Substitutions in a nanobody against a MoaD/ThiS family protein

The target is a MoaD/ThiS family protein from Streptomyces, and the sequence shown may be one domain of it: MPTLTLPAAFAPLTGGETKLSMDGADTVKNLLDRLFMDHPTLTPRLLCRGRIASWINIYIGEANIRDLAGTATPLADDDQVLVLNAIAGG
The binder is a nanobody of 118 residues, the single variable domain of a heavy-chain antibody, and its starting sequence is: QVQLVESGGGLVQPGGSLRLSCVASGFISIYDAMNWFRQAPGKEREFVAGVRIKKDITYYADSVKGRFTVSRDDAKNTVYLQMNSLKPEDTGVYYCKRTNRRTGDTLWGQGTQVTVSS

Predicted structure:
């Protein structure tokens, strides 16, 4: 199953959990839709005007999805998805 | 060093078809995604369609779903973009891009011109 790792700063918005298993998510969009369904307060942290905010980077392995197909990028069972703040640096 | 070479572009009437090819000069690994982007004059480069090599998963921008099809010929190290029912808004330079999920490496082709005009 794909895994999702959020920045530590988002822990209060998820009840403390920043590493999530996203069983059945087949695209980045599907993964994010499920994430927002479970944790709606994350939506304004990750989206701006319905698009991934410019300060948010999402990686599959070492590749930024902006270098792939954006939210249409397909996921496989062994994918590790990482969400980072581009400004936070860390 | 891998290079990507696009071909198959040209001038076509609305409603017509073209098949683009992207030939890679080196090994394409299971960690690669092969994506087509296009750039119309005065616009930013946009994603069109692609394939994830592992499990051969194809995916498409909404604007081309049902009209464009991605396929591969592994023996020729080639990815194809079959473009049917072409519209004037499909006009632009089409680029092939390889992105490796394991290394983060990216590589662009030089592009092939597609013009849809009556």
């Amino acid at each position: 199953m794909p895994t999702l790792t959020l920045p530590a700063a988002f822990a209060p918005l998820t009840g403390g959990e920043t590493k999530l298993s996203m069983d059945g998510a087949d695209t980045v969009k599907n993964l994010l839709d499920r994430l927002f369904m479970d944790h709606p307060t994350l939506t304004p942290r990750l989206l701006c005007r319905g698009r991934i905010a410019s300060w948010i980077n999402i990686y599959i392995g070492e590749a930024n999805i902006r270098d792939l197909a954006g939210t249409a990028t397909p996921l496989a069972d062994d994918d590790q998805v990482l969400v980072l703040n581009a400004i936070a640096g860390g | 060093q891998v290079q990507l070479v696009e071909s198959g572009g040209g001038l076509v009437q609305p409603g017509g078809s073209l098949r683009l090819s992207c030939v890679a000069s080196g090994f394409i690994s299971i960690y690669d995604a092969m994506n087509w982007f296009r750039q119309a004059p005065g616009k930013e480069r946009e994603f069109v369609a692609g394939v994830r090599i592992k499990k051969d998963i194809t995916y498409y921008a909404d604007s081309v779903k049902g009209r464009f099809t991605v396929s591969r010929d592994d023996a020729k190290n080639t990815v194809y973009l079959q473009m049917n029912s072409l519209k004037p808004e499909d006009t632009g330079v089409y680029y092939c891009k390889r992105t490796n999920r394991r290394t983060g490496d990216t590589l662009w082709g030089q592009g092939t011109q597609v013009t849809v005009s009556s």
All structures and all effects on binding described here were computed, and none was measured. Residues are numbered sequentially along each chain, not by an antibody scheme.

The first variant carried K55G, a substitution in CDR2, the second of the nanobody's three variable loops. It ranked higher than the starting design, so Gly55 was carried forward. Lys55 had made only slight contact with the target's Asp77, and Gly55 made no lasting contact at all. Opposite charges normally attract, so the contacts do not explain the gain; they show only that this lysine was not a major part of the modelled interface.

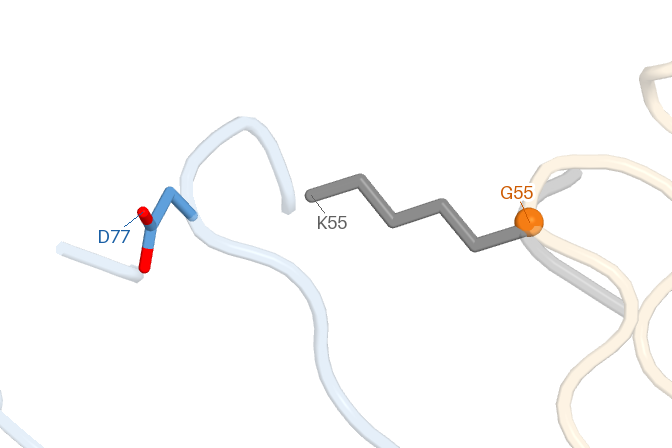
Close-up of K55G, with the old side chain in gray, the new one in orange and the target's Asp77 in blue. These views use one predicted model apiece and draw its polar contacts as dashes; the description keeps to bonds found in a majority of the models.

The next variant tested N35R, in CDR1. It ranked far lower than the working design, which kept Asn35. That asparagine lay lightly against the target's Asp67, Leu68 and Ala69. With Arg35 the model could no longer place the nanobody confidently, so there were no new contacts to read. Arginine is much larger than asparagine, and a likely reason is that the extra bulk did not fit so close to the target.

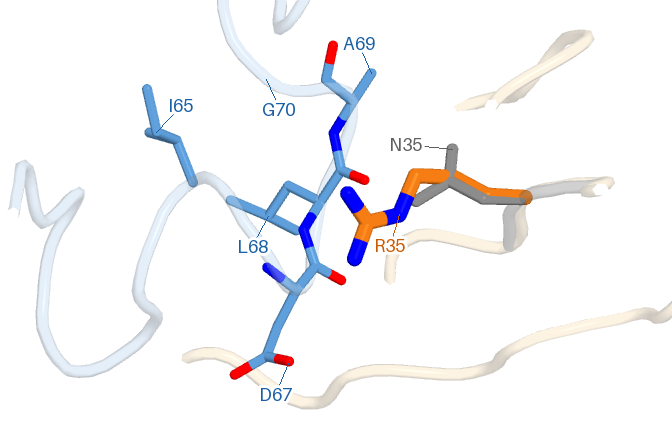
Close-up of N35R, laid onto the earlier design's pose, near the target's Asp67, Leu68 and Ala69.

T99K came next, in CDR3. Computed binding went down sharply, and Thr99 stayed in the working design. Thr99 used its side chain to hydrogen-bond to the backbone of the target's Asp67, and it also packed against Asp67 and Leu68. The lysine variant gave no reliable placement on the target. Lysine could in principle attract Asp67, but it is longer than threonine and charged, which probably suits the contact with Leu68 poorly.

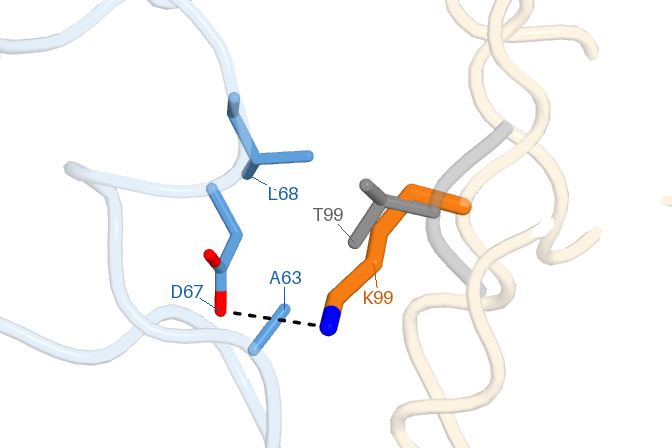
Close-up of T99K, with the target's Ala63, Asp67 and Leu68.

R52A was a substitution in CDR2. It came out behind in the prediction, by a plain margin but without the collapse of the previous two, and Arg52 was retained. The positively charged Arg52 had formed a salt bridge with the target's negatively charged Asp79. Ala52 kept no steady contact with the target. Alanine has no charge to offer, so the lost salt bridge is the likely cause.

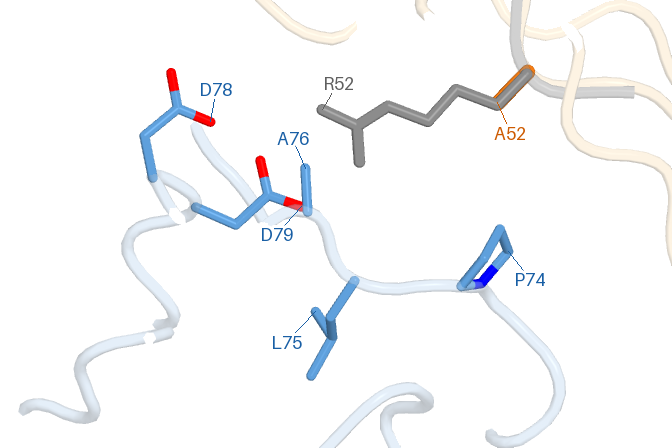
Close-up of R52A, with the target's Pro74, Ala76 and Asp79 among the residues drawn.

The following variant carried N100H, in CDR3 beside Thr99. It was strongly disfavored by the calculation, and the working design kept Asn100. The asparagine had made only glancing contact with the target's Ala63, yet with His100 the predicted pose became unreliable. Histidine has a bulkier, ring-shaped side chain, which may not have been accommodated here. A residue with few contacts of its own can still occupy a spot where size matters.

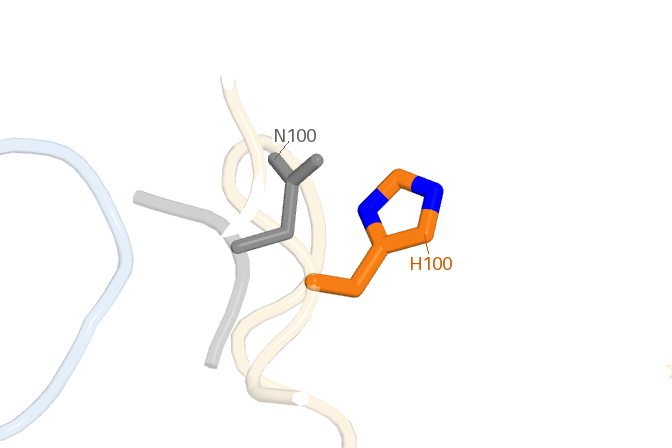
Close-up of N100H, where no target residue lies close enough to be drawn.

T99F returned to CDR3 position 99. This variant ranked far lower than the working design, so Thr99 remained. The threonine's hydrogen bond to the backbone of Asp67 and its packing on Asp67 and Leu68 had no readable replacement, because the model lost confidence in where the nanobody sat. Phenylalanine is greasy enough for Leu68, but it is much larger than threonine, and its size is the probable difficulty.

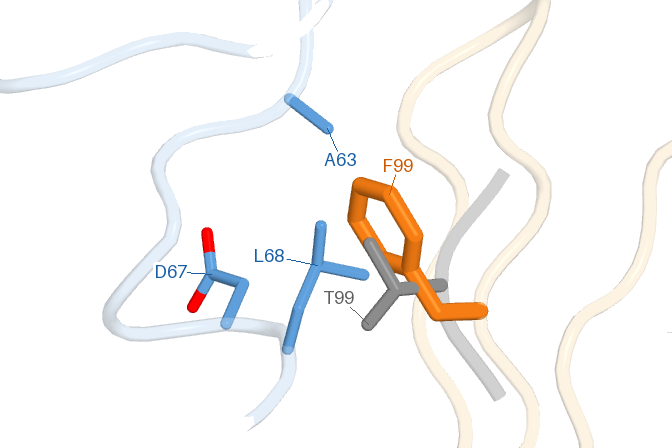
Close-up of T99F, with the target's Ala63, Asp67 and Leu68.

Y59D was made in CDR2. The substitution is expected to hurt binding badly, and Tyr59 was kept. Its aromatic side chain had packed against two nonpolar target residues, Ala69 and Pro74. With Asp59, no dependable arrangement of the two proteins emerged. Aspartate is small and negatively charged, so it could hardly replace a broad aromatic surface against alanine and proline, which probably accounts for the result.

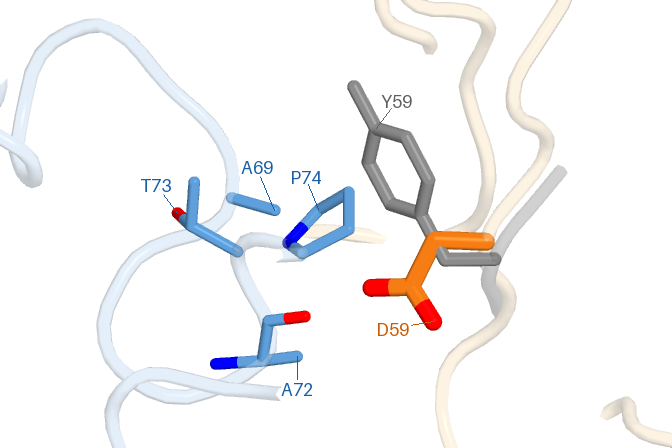
Close-up of Y59D, with the target's Ala69 and Pro74 among the residues drawn.

A variant with four substitutions combined Y59M in CDR2 with R101L, G104V and T106S in CDR3. It fell far behind the working design, and none of the four was carried forward. Before the change, Tyr59 packed on the target's Ala69 and Pro74. Arg101 formed a salt bridge with Asp79 and a hydrogen bond between its own backbone and that of Glu62. Gly104 lightly touched Glu62 and Ala63, and Thr106 packed on Asp67. The new complex had no trustworthy pose, and the combination does not reveal which substitution was responsible.

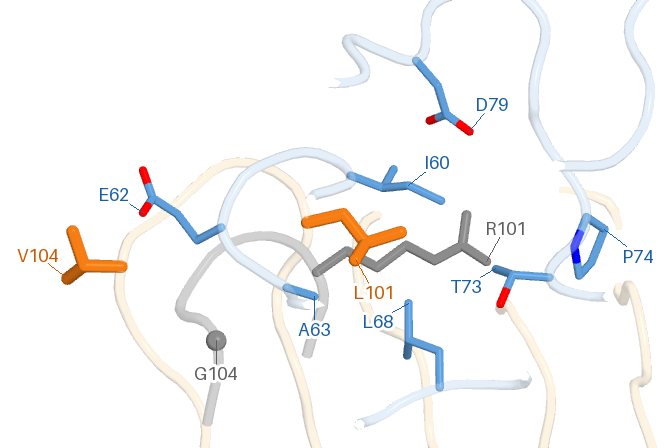
Close-up of R101L and G104V, with the target's Glu62, Ala63 and Asp79 among the residues drawn.

Another set of four joined R52I, I57R and Y59R in CDR2 with T106S in CDR3. Computed binding dropped by a large amount, and the working design stayed as it was. The set removed Arg52's salt bridge with the target's Asp79, and it put arginines where Ile57 had packed on Pro74 and Tyr59 on Ala69 and Pro74. It also trimmed Thr106, which packed on Asp67. The model could not settle on a pose. Moving positive charge from position 52 to its nonpolar neighbors seems a poor exchange, but the separate effects remain unknown.

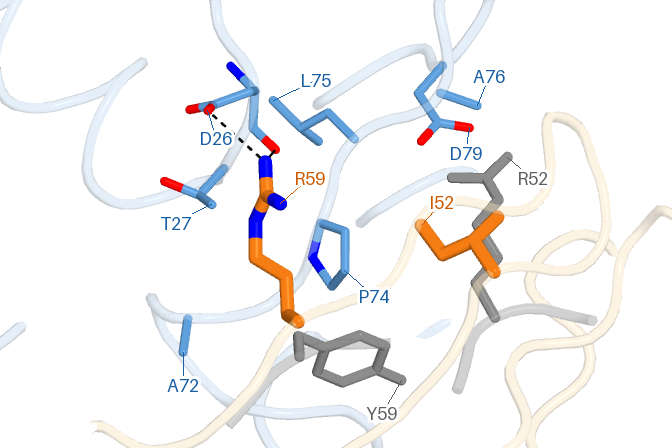
Close-up of R52I and Y59R, with the target's Ala72, Pro74 and Asp79 among the residues drawn.

G104I was tested by itself in CDR3. It ranked far lower, and Gly104 was retained. Glycine, which has no side chain beyond a hydrogen, had rested lightly near the target's Glu62 and Ala63. Once isoleucine took its place, the predicted complex was no longer well defined. The branched side chain probably needed room that this part of the interface did not have.

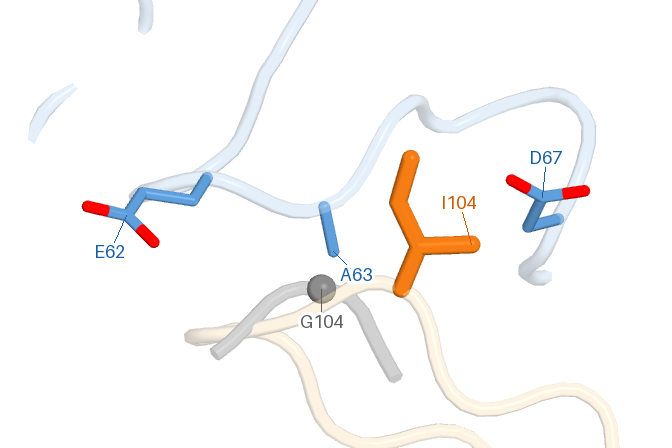
Close-up of G104I, with the target's Glu62, Ala63 and Asp67.

I57V was a modest substitution in CDR2, replacing one nonpolar side chain with a slightly smaller one. It came out behind in the prediction by a plain margin, and Ile57 was kept. Both residues packed on the target's Pro74, so the type of contact survived. Valine offers a little less nonpolar surface than isoleucine, which may explain the lower rank.

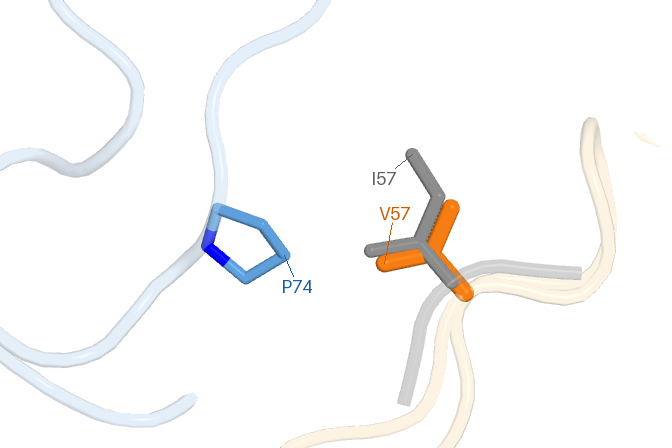
Close-up of I57V, with the target's Pro74.

T99R placed another side chain at CDR3 position 99. The calculation disfavored it heavily, leaving Thr99 in the working design. The threonine's hydrogen bond to the backbone of Asp67, and its packing on Asp67 and Leu68, gave way to a complex the model could not position with confidence. Like lysine, arginine is long and positively charged; its size probably outweighed any attraction to Asp67.

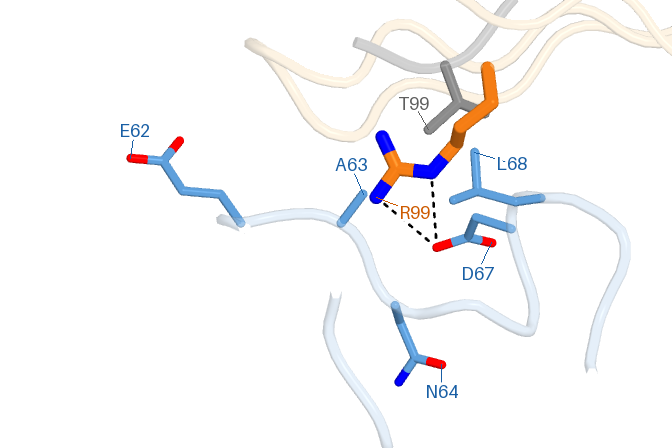
Close-up of T99R, with the target's Glu62, Asp67 and Leu68 among the residues drawn.

The next variant combined N35Y in CDR1, I57V and Y59L in CDR2, and R101K in CDR3. It ranked far below the working design, and all four substitutions were dropped. Asn35 had lightly touched the target's Asp67, Leu68 and Ala69. Ile57 and Tyr59 had packed on Pro74, with Tyr59 also covering Ala69, while Arg101 had bridged to Asp79 and paired backbones with Glu62. No confident placement remained. I57V alone had cost less than this, so the larger loss probably involved the other changes, though not identifiably any one of them.

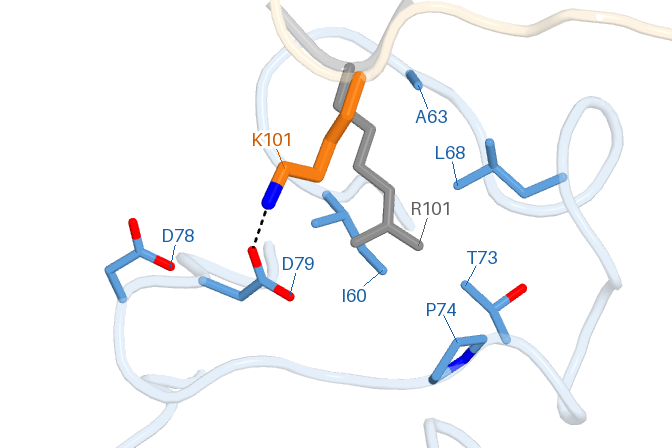
Close-up of R101K, with the target's Ala63, Leu68 and Asp79 among the residues drawn.

T99S made a small change at CDR3 position 99. Even so, it ranked far lower, and Thr99 stayed. Serine keeps threonine's hydroxyl group but lacks its methyl group. Thr99 had both hydrogen-bonded to the backbone of Asp67 and packed on Asp67 and Leu68, whereas the serine variant had no reliable pose. The missing methyl group may have mattered for packing, although so large an effect from so small a change calls for caution.

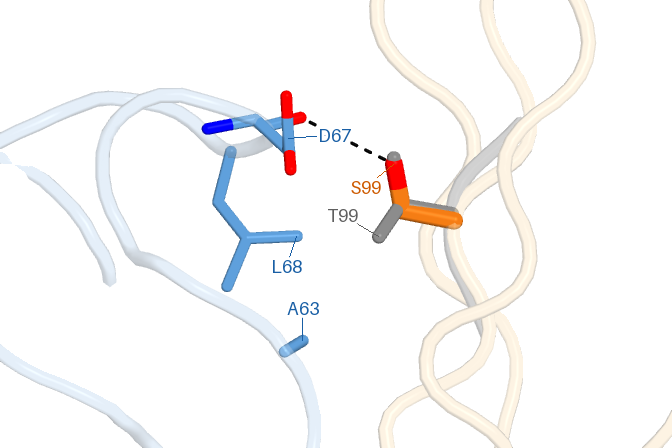
Close-up of T99S, with the target's Ala63, Asp67 and Leu68.

A33S was a substitution in CDR1. It ranked higher than the working design, and Ser33 was carried forward. Alanine and serine both made only slight contact with the target's Leu68. Elsewhere, Arg52 gained a side-chain hydrogen bond to the backbone of Pro74. That bond may have contributed, but the contacts at position 33 itself do not explain the improvement.

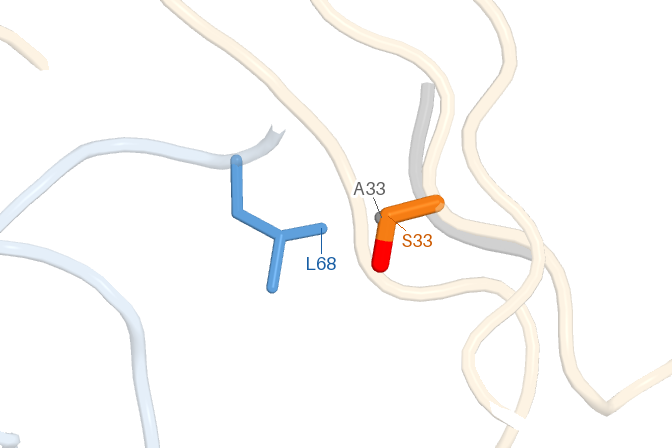
Close-up of A33S, with the target's Leu68.

The following variant brought together D56N in CDR2 and T99V, R101Y and R102G in CDR3. It came out ahead in the prediction, and all four substitutions entered the working design. Val99 kept the packing on the target's Asp67 and Leu68 but gave up threonine's hydrogen bond. Tyr101 packed on Ile60, Ala63 and Leu68 while preserving the backbone bond with Glu62. Position 56 had no steady contact before or after, and position 102 touched Glu62 only lightly in both forms. Nearby, Phe37 began packing on Leu68 and Lys97 gained a hydrogen bond to the backbone of Asp67, while Arg52 lost its bond to Pro74. The added nonpolar contact around Leu68 is a plausible source of the gain, but the four contributions cannot be separated.

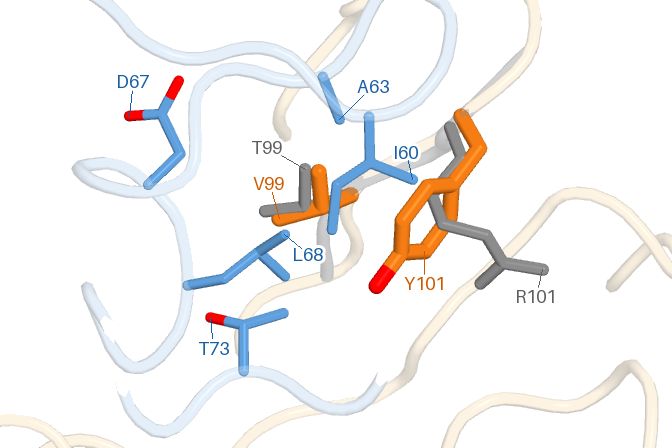
Close-up of R101Y and T99V, with the target's Ile60, Ala63, Asp67 and Leu68 among the residues drawn.

S33D changed CDR1 position 33 again. Computed binding went down by a large margin, so Ser33 remained. Asp33 actually packed on the target's Leu68, where serine had barely reached it, and Arg52 regained its hydrogen bond to the backbone of Pro74. Phe37, however, lost its packing on Leu68. A negative charge against a greasy leucine is a poor match and probably outweighed the added contacts.

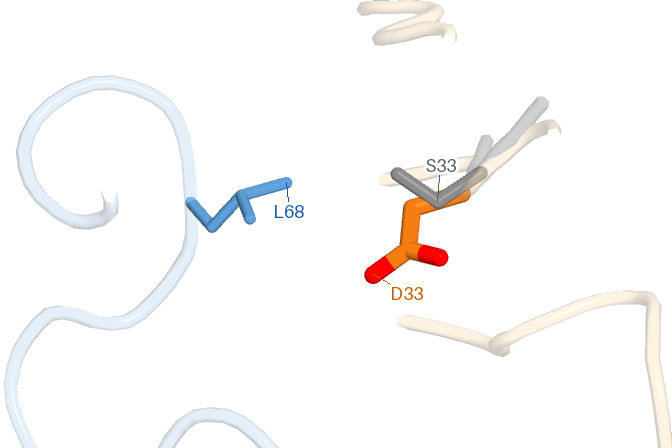
Close-up of S33D, with the target's Leu68.

Y101I was a substitution in CDR3. It ranked level with the working design, which therefore kept Tyr101. Ile101 still packed on the target's Ile60 and held the backbone bond with Glu62, but it lost contact with Ala63 and Leu68, and Phe37 also came away from Leu68. In return, Arg52 packed on Pro74 and bonded to its backbone, and Lys54 packed on Ala76. These gains and losses may roughly have cancelled out.

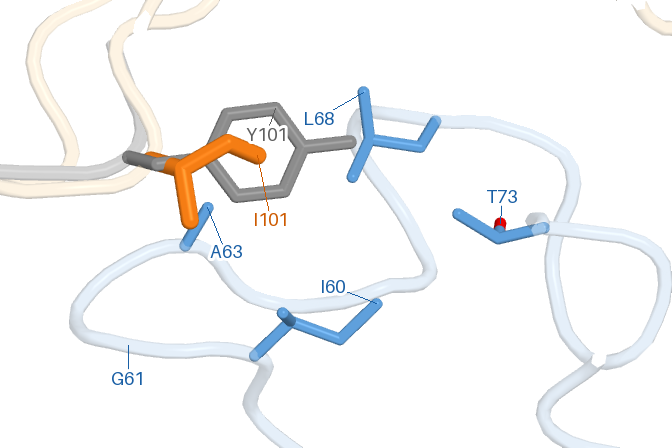
Close-up of Y101I, with the target's Ile60, Ala63 and Leu68 among the residues drawn.

The best design overall was the one carrying K55G, A33S, D56N, T99V, R101Y and R102G. It ranked far higher than the start, with a confidently predicted interface, and its sequence is: QVQLVESGGGLVQPGGSLRLSCVASGFISIYDSMNWFRQAPGKEREFVAGVRIKGNITYYADSVKGRFTVSRDDAKNTVYLQMNSLKPEDTGVYYCKRVNYGTGDTLWGQGTQVTVSS

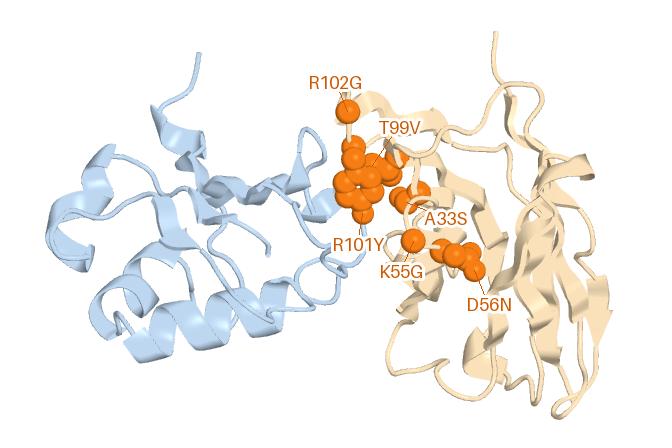
The whole final complex, with the target in pale blue, the binder in pale orange and the side chains that differ from the start as orange spheres.

What this target appears to want is a mostly nonpolar surface with a few well-placed charges. The predictions favor Ile57 against Pro74, and an aromatic residue at position 59 over Ala69 and Pro74; aspartate there fared very badly. Phe37 and Phe47 add packing on Leu68 and Ala69, though neither was ever varied. Position 99 favors a compact side chain against Asp67 and Leu68. Threonine served there and valine was accepted as part of a group, while serine and the larger residues failed when tested alone. At position 101, tyrosine and isoleucine scored alike in the later design, so a nonpolar side chain seems suitable and the aromatic ring not essential.

Charge helps where it meets its opposite. Arg52 pairs with Asp79, and replacing it with alanine cost predicted binding. Lys97 pairs with Asp67, although it was not tested by substitution. Thr106 also packs on Asp67, but it changed only within groups, so its importance is unsettled. The predictions disfavor bulk at positions 35, 100 and 104, and negative charge at position 33, where a small serine did well. Lys55 proved dispensable, and the separate effects of Asn56 and Gly102 are still unknown.